Redesigning a nanobody against a CopG family transcriptional regulator

The target is a CopG family transcriptional regulator from a Betaproteobacteria bacterium, possibly a single domain of it. All structures and mutation effects here are inferred by computation, and none is measured. Numbering runs sequentially along each chain.

Target: MNIGYVALTIPDDVVTWINGHFREIDRATAIGLLEDAVDEWDKPVEARLLRCLVIGARGDIDRLSDLVEELRIDNEDVILSGEYESRGGDLVKVRDLNEPLGDS

Starting nanobody: QVQLVESGGGLVQPGGSLRLSCAASGFTLSTYFNSWVRQAPGEGFEWVSSILKSGRTMDGDSAKGRFTTSRDDAKNTLYLQMSNLQPEDTGVYYCATLRLLDGDLVVASWGQGTQVTVSS

Computed backbone of the complex, before any changes:
């Protein structure tokens, strides 16, 4: 046990997002999925990727689970799902998820 | 040589259906994002839909409920199934491959297009 090292934690803005956008019954599962992703990988998972996961899931716990599995293989699909949307007939970057999530 | 070749366009009546194909050679489609893009006469390009490396799709407003994008990895071919076509769907349909480069979505390859004409 490495008490001298801070355990990786889910950023506060991501936890707040989950509590605001997932059904109450799904919230503990959502947090657990993100914690498993952070704990199971050989390299740090950036906060950006965690933000992309919860944004891309749109409050759907099954979609979140699918996105976590995609991130395990390749992060580009997850980034596209979180940062890009259809706007005016274009697929455009609408979020910079290197920045913390806002209220919406 | 790296190529994307669209086919399956043609003349169809309003309410009709078409299936477009985009055959890729010289590279593997599923290592990129794949998109359908269209250009109506005298207008700019409109994104229709994309399929991600995983096979999940993202649809533009024009595609929702009417168009389905799919990819056959064994044939290295992207498809667009279009239904309930209307005159405003008339245009040249292109397939493109995209990737993230330094955080930006950029086009890697672009086909020459296939004409779709919806007219009574």
């Amino acid at each position: 046990m490495n008490i001298g090292y801070v355990a990786l934690t889910i950023p506060d803005d991501v936890v707040t997002w989950i509590n605001g956008h997932f059904r109450e019954i799904d919230r503990a599962t959502a947090i657990g999925l993100l914690e498993d992703a952070v704990d199971e990988w050989d390299k740090p998972v950036e906060a950006r990727l965690l933000r992309c996961l919860v944004i891309g899931a749109r409050g759907d716990i099954d979609r979140l689970s699918d996105l976590v599995e995609e991130l395990r293989i390749d992060n580009e699909d997850v980034i596209l799902s979180g940062e890009y949307e259809s706007r005016g007939g274009d697929l455009v970057k609408v979020r910079d998820l290197n920045e913390p999530l806002g209220d919406s | 040589q790296v190529q994307l070749v669209e086919s399956g366009g043609g003349l169809v009546q309003p309410g009709g259906s078409l299936r477009l194909s985009c055959a890729a050679s010289g590279f593997t489609l599923s290592t990129y994002f794949n998109s359908w893009v269209r250009q109506a006469p005298g207008e700019g390009f409109e994104w229709v839909s994309s399929i991600l490396k995983s096979g999940r799709t993202m649809d533009g407003d024009s595609a929702k409920g009417r168009f389905t994008t799919s990819r056959d990895d064994a044939k290295n071919t992207l498809y667009l199934q279009m239904s309930n076509l209307q005159p405003e769907d008339t245009g040249v349909y292109y397939c493109a491959t995209l990737r993230l480069l330094d955080g930006d979505l950029v086009v890697a390859s672009w086909g020459q297009g296939t004409q779709v004409t919806v007219s009574s």

The nanobody sits against acidic helices and neighbouring strands. Its F33 (CDR1) and L52 (CDR2) rest on the target's D77 and L80, while its K53 forms salt bridges with target D74 and E76. From CDR3, L100 and L105 cover a largely nonpolar patch made of target I79, L80, Y84 and L91. Framework W47 lies against target S86, D90 and L91. Mutations are always in the nanobody, and the partners named for them belong to the target.

The first design changes F to H at position 33 and L to V at position 105. F33 touches E76, D77 and L80, and L105 touches L80, Y84 and L91. Predicted affinity falls sharply. No reliable pose emerges, so weakened nonpolar cover of L80 is only a guess at the cause.

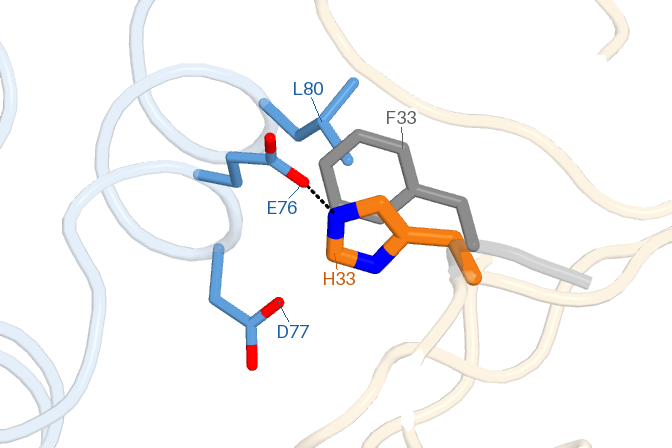
F to H at position 33 beside E76, D77 and L80, with the old side chain gray, the new one orange and target residues blue. Throughout, dashed lines are the polar contacts of just the one model drawn; the discussion ignores those that don't recur across predictions.

Next, M to V at position 58, which touches L80, accompanies L to F at position 105, on the nonpolar patch. This design ranks far worse. Again the pose is too uncertain to read, and neither mutation can be singled out.

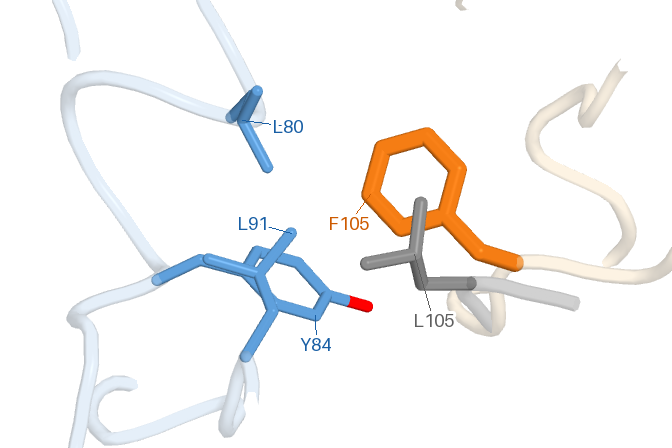
L to F at position 105, with target L80, Y84 and L91.

S to L at position 54 replaces a small CDR2 residue that touches E70 and hydrogen-bonds to D77. The mutation is expected to enhance affinity, and the design becomes the running best. Leucine gives up the side-chain hydrogen bond, keeps the backbone one, and lies against E70 and I73. Added nonpolar contact probably outweighs the lost bond.

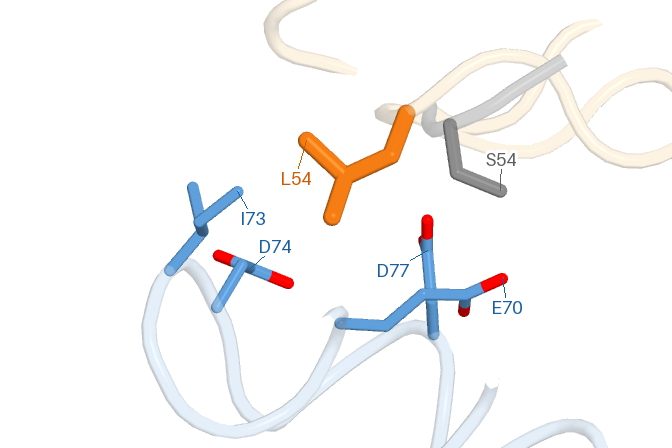
S to L at position 54, with target E70, I73, D74 and D77.

K to D at position 53 comes with R to L at position 56. K53 pairs with D74 and E76, while R56 pairs with E70 but sits near the positive R63. The combination is predicted to be very damaging. L56 reaches R63, D66 and L67, but D53 lands close to E70 and D77. Trading salt bridges for repulsion on an acidic surface is the likely cost.

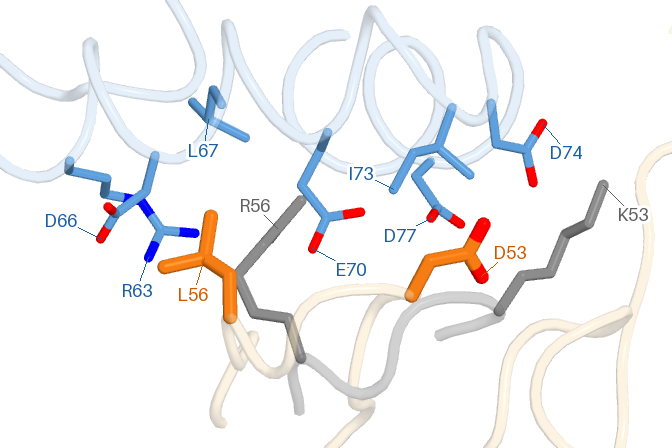
K to D at position 53 and R to L at position 56, with target R63, D66, L67, E70, D74 and D77.

Another design replaces R56, with its E70 salt bridge, by R to Y at position 56, and adds G to D at position 103, where the backbone bonds to Y84 and K93. Predicted affinity rises, and both mutations join the running best. Y56 lies against R63 and D66 and hydrogen-bonds to D66. D103 forms salt bridges with R48 and K93, though E83 is nearby. Relieved repulsion at R63 and the new charge pairs could each contribute.

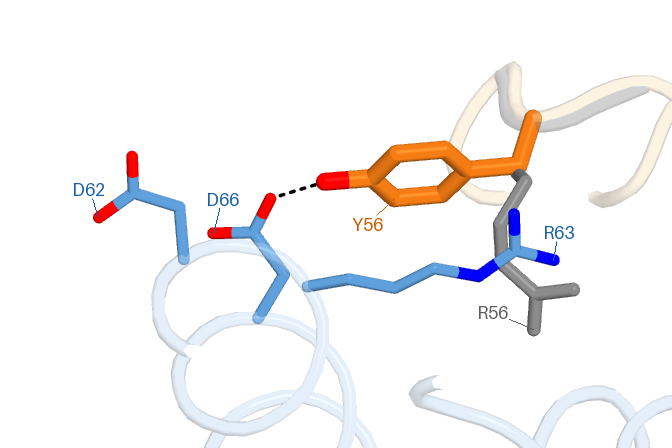
R to Y at position 56, with target D62, R63 and D66 and the old binder laid onto the new pose.

F to Y at position 33, over E76, D77 and L80, is paired with S to Y at position 50, which only grazes L91. The result ranks far worse. Y33 gains hydrogen bonds to the target backbone and Y50 meets D90 and L91, but nanobody W47 loses its backbone bond to target G89. The extra bulk may push the framework out of place.

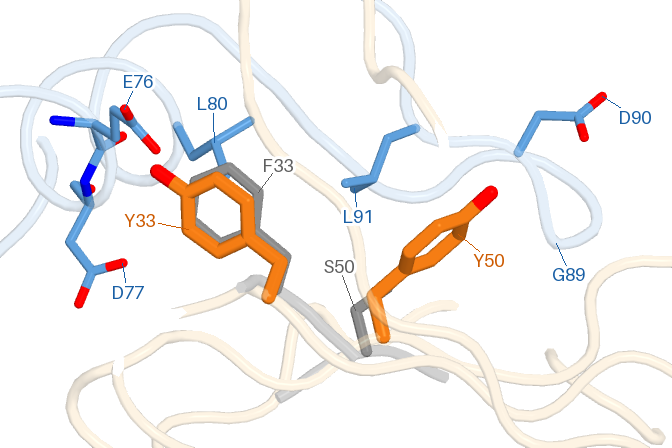
F to Y at position 33 and S to Y at position 50, with target E76, D77, L80, D90 and L91.

D to G at position 59 removes a side chain that brushes S86, and D to I at position 103 replaces the partner of R48 and K93. Together they are expected to reduce affinity. G59 has no stable contact, and I103 retains only the backbone bond to Y84. The missing salt bridges seem the likelier cause.

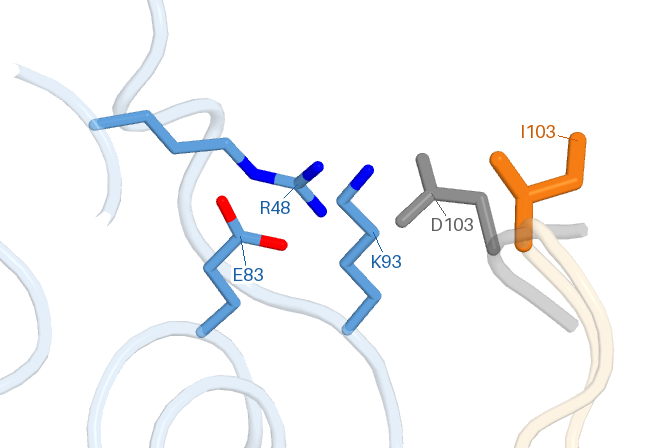
D to I at position 103, with target R48, E83 and K93.

F to I at position 33 and L to N at position 52 alter two residues that both touch D77 and L80. Predicted affinity drops steeply. I33 no longer reaches D77, N52 leaves L80, and the CDR3 contacts rearrange. A polar amide is probably a poor substitute for leucine beside L80, though the two effects are not separated.

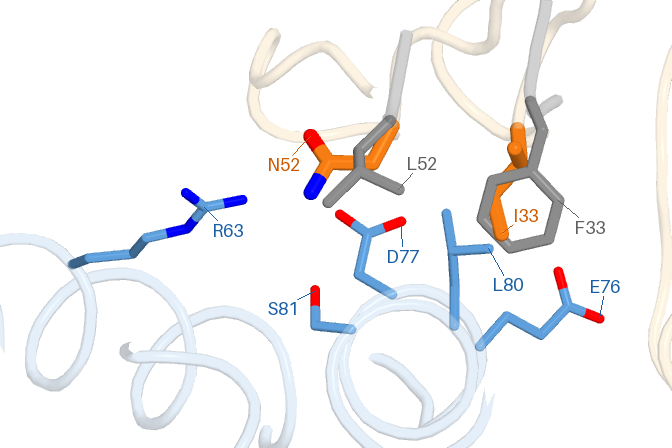
F to I at position 33 and L to N at position 52, with target E76, D77 and L80.

F to M at position 33, on the same helix surface, comes with S to I at position 50, at the edge of L91. The pair is predicted to be harmless but brings no gain, so it is not kept. M33 holds E76 and L80, and I50 meets L91. Like I33, methionine misses D77, which suggests that this contact is dispensable.

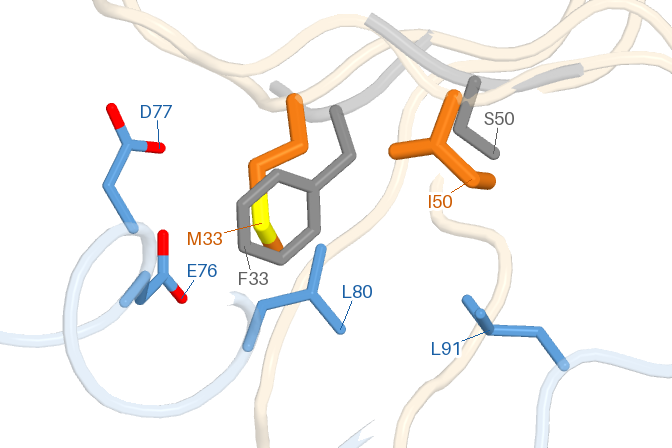
F to M at position 33 and S to I at position 50, with target E76, D77, L80 and L91.

L to N at position 54 replaces a leucine that now spans D66, L67 and E70. This design ranks worse. Asparagine hydrogen-bonds to E70 but loses D66 and L67, and the neighbouring Y56 loosens against D66. As with serine, a polar bond seems worth less here than leucine's packing.

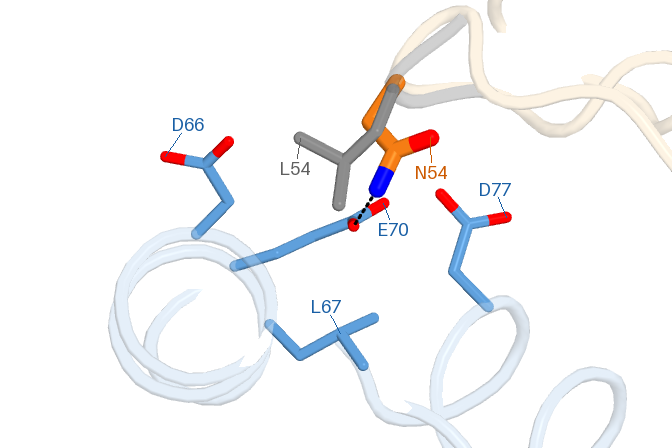
L to N at position 54, with target D66, L67, E70 and D77.

S to G at position 50 and D to E at position 104 change residues in marginal contact with L91 and Y84, respectively. The pair is predicted to be advantageous and enters the running best. G50 has no lasting contact, and E104 still only skims Y84. Nearby, nanobody F33 moves from E76 and D77 to L91, and K53 gains a salt bridge with target E70. Glycine may leave room for its neighbours to settle.

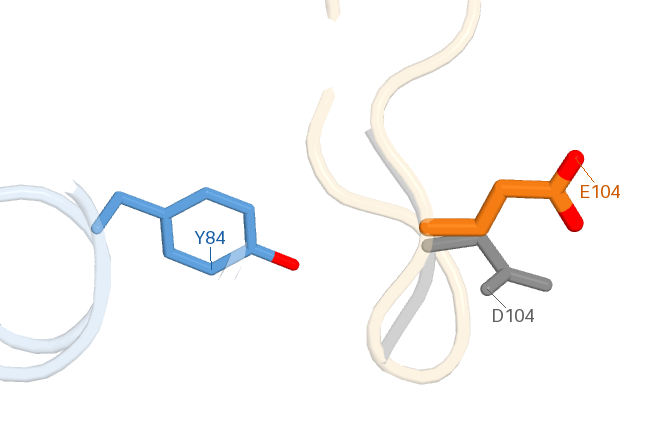
D to E at position 104, with target Y84.

L to G at position 54 removes the side chain on D66, L67, E70 and D77, while L to Y at position 105 enlarges the one on L80, Y84 and L91. Predicted affinity falls a long way. G54 keeps only its backbone bond, and Y105 bonds to the backbone of E76 but leaves L91. Lost packing at either site could be responsible.

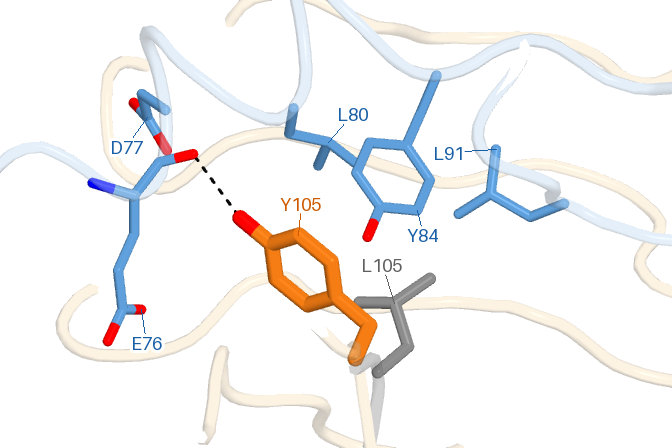
L to Y at position 105, with target E76, D77, L80, Y84 and L91.

L to F at position 100 changes a residue lying on E76, I79 and Y84. It is predicted to be tolerated, without benefit, and leucine stays. The ring adds contact with L80, but nanobody K53 and R99 lose salt bridges to target E70 and E76, perhaps cancelling the gain.

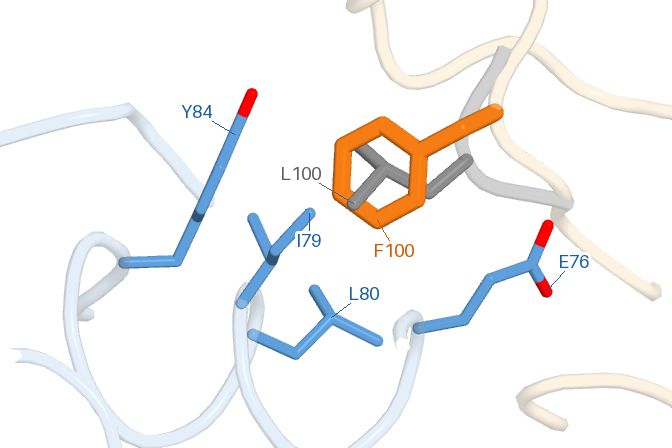
L to F at position 100, with target E76, I79, L80 and Y84.

L to F at position 54 and L to Y at position 100 put rings on the D66 to E70 stretch and the I79 and Y84 patch. The design is expected to reduce affinity. Both keep their partners and Y100 adds a hydrogen bond to R48, while nanobody D103 loses its backbone bond to target Y84. These contacts do not clearly explain the decline.

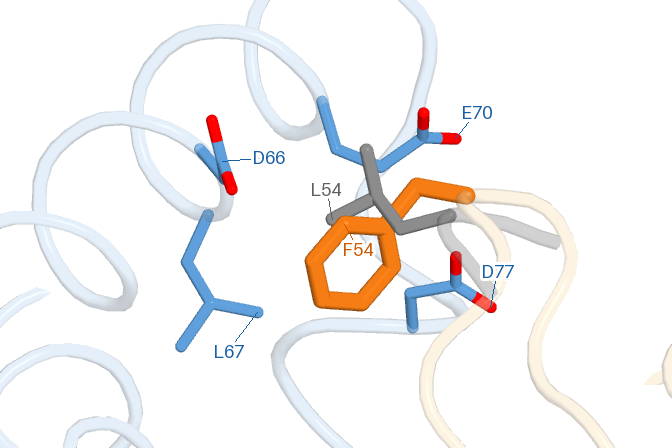
L to F at position 54, with target D66, L67, E70 and D77.

L to D at position 52, on D77 and L80, accompanies L to A at position 54, on D66, L67, E70 and D77. This is predicted to be very harmful. D52 pairs with R63 but leaves L80 and sits near the like-charged D77, and A54 has only a backbone bond to E70. One salt bridge apparently cannot repay the repulsion and lost packing.

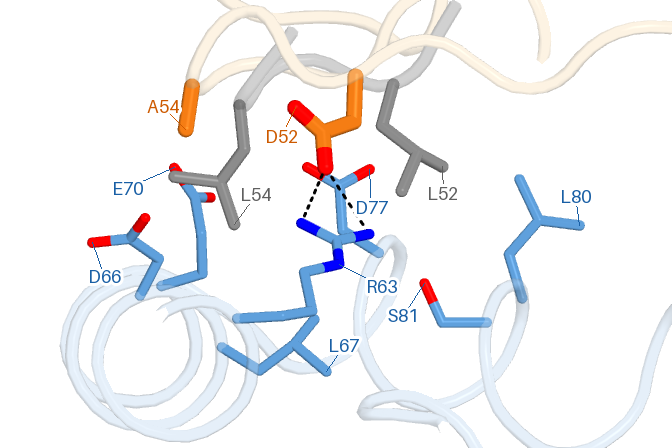
L to D at position 52 and L to A at position 54, with target R63, D66, L67, E70, D77 and L80.

E to D at position 104 restores the original residue where glutamate skims Y84. Predicted affinity holds level, and E104 stays. Aspartate makes no consistent contact. Since this reversal matters so little, the earlier paired gain probably came from G50.

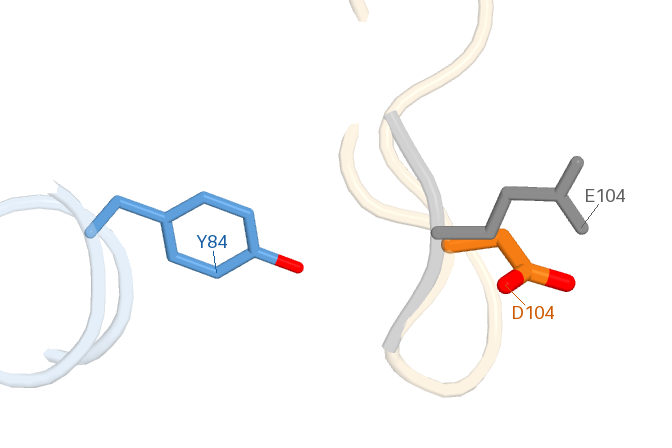
E to D at position 104, with target Y84.

Y to R at position 56 is another reversal, at a tyrosine resting on R63 and D66. It ranks far worse. Arginine regains E70 but again sits close to R63. Nanobody K53 loses its own bridge to target E70, and L54 slips off target D66 and L67. Tyrosine thus appears valuable in itself, partly by supporting its neighbours.

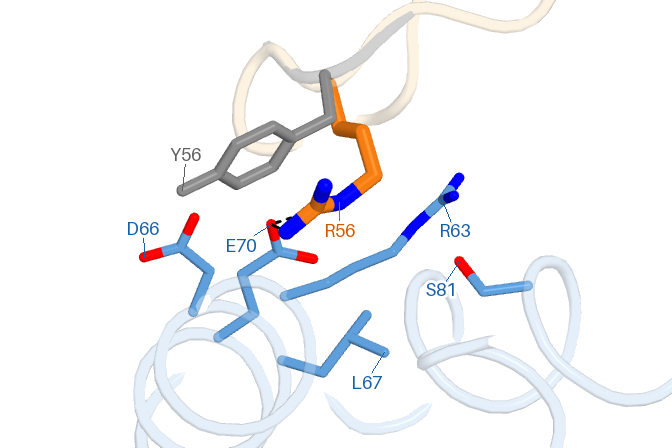
Y to R at position 56, with target R63, D66, L67 and E70 and the old binder laid onto the new pose.

L to V at position 52 shortens the residue on D77 and L80, alongside L to N at position 54, on the D66 to E70 stretch. Predicted affinity falls sharply. V52 keeps both partners, but N54 retains only the backbone bond to D77. Asparagine was already unfavourable alone in an earlier background, and valine may add to the cost.

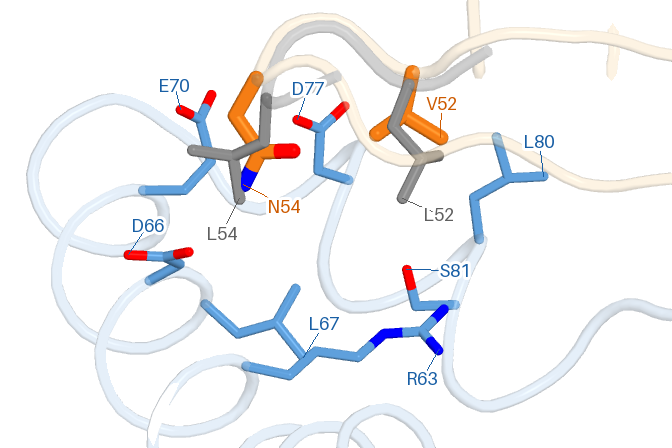
L to V at position 52 and L to N at position 54, with target D66, L67, E70, D77 and L80.

Y to K at position 56 again replaces the ring on R63 and D66. It is expected to reduce affinity greatly. Lysine hardly reaches R63, and nanobody K53 and L54 lose the same contacts as they do with arginine. This site seems to suit a neutral ring much more than a positive charge.

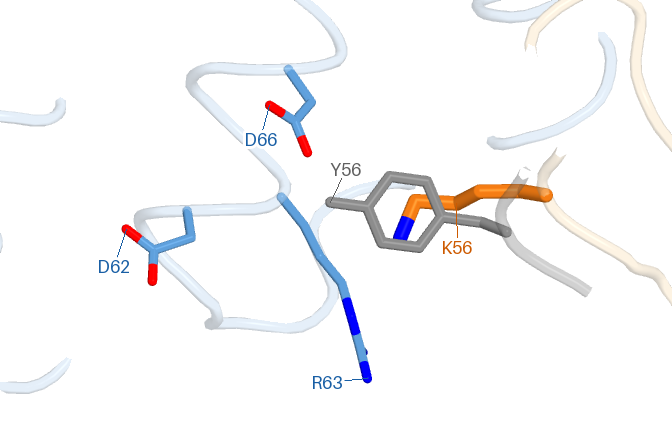
Y to K at position 56, with target D62, R63 and D66.

The overall best design carries G50, L54, Y56, D103 and E104. It ranks far better than the start, and its interface is predicted with confidence.

Final nanobody: QVQLVESGGGLVQPGGSLRLSCAASGFTLSTYFNSWVRQAPGEGFEWVSGILKLGYTMDGDSAKGRFTTSRDDAKNTLYLQMSNLQPEDTGVYYCATLRLLDDELVVASWGQGTQVTVSS

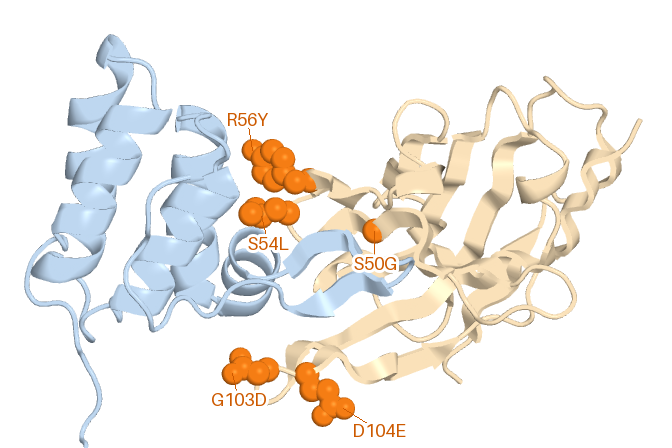
The whole final complex, with the target pale blue, the nanobody pale orange and the side chains that differ from the start as orange spheres.

For this target, the predictions favor nonpolar packing bordered by matched charges. In the nanobody's CDR2, they favor leucine at 54 against target D66, L67 and E70, tyrosine at 56 against target R63 and D66, and probably glycine at 50. Nanobody F33, W47, L52, L100 and L105 cover the surface around target I79, L80, Y84 and L91, with phenylalanine tolerated at 100, and methionine at 33 when paired with I50. Nanobody K53 and R99 meet the target's acidic residues, and D103 meets its R48 and K93, while either acid serves at 104.

The predictions argue against small or polar residues at 54 and positive charge at 56. On the less certain evidence of paired mutations, they also discourage acids at 52 or 53, tyrosine at 50, losing the charge at 103, and resizing the leucine at 105.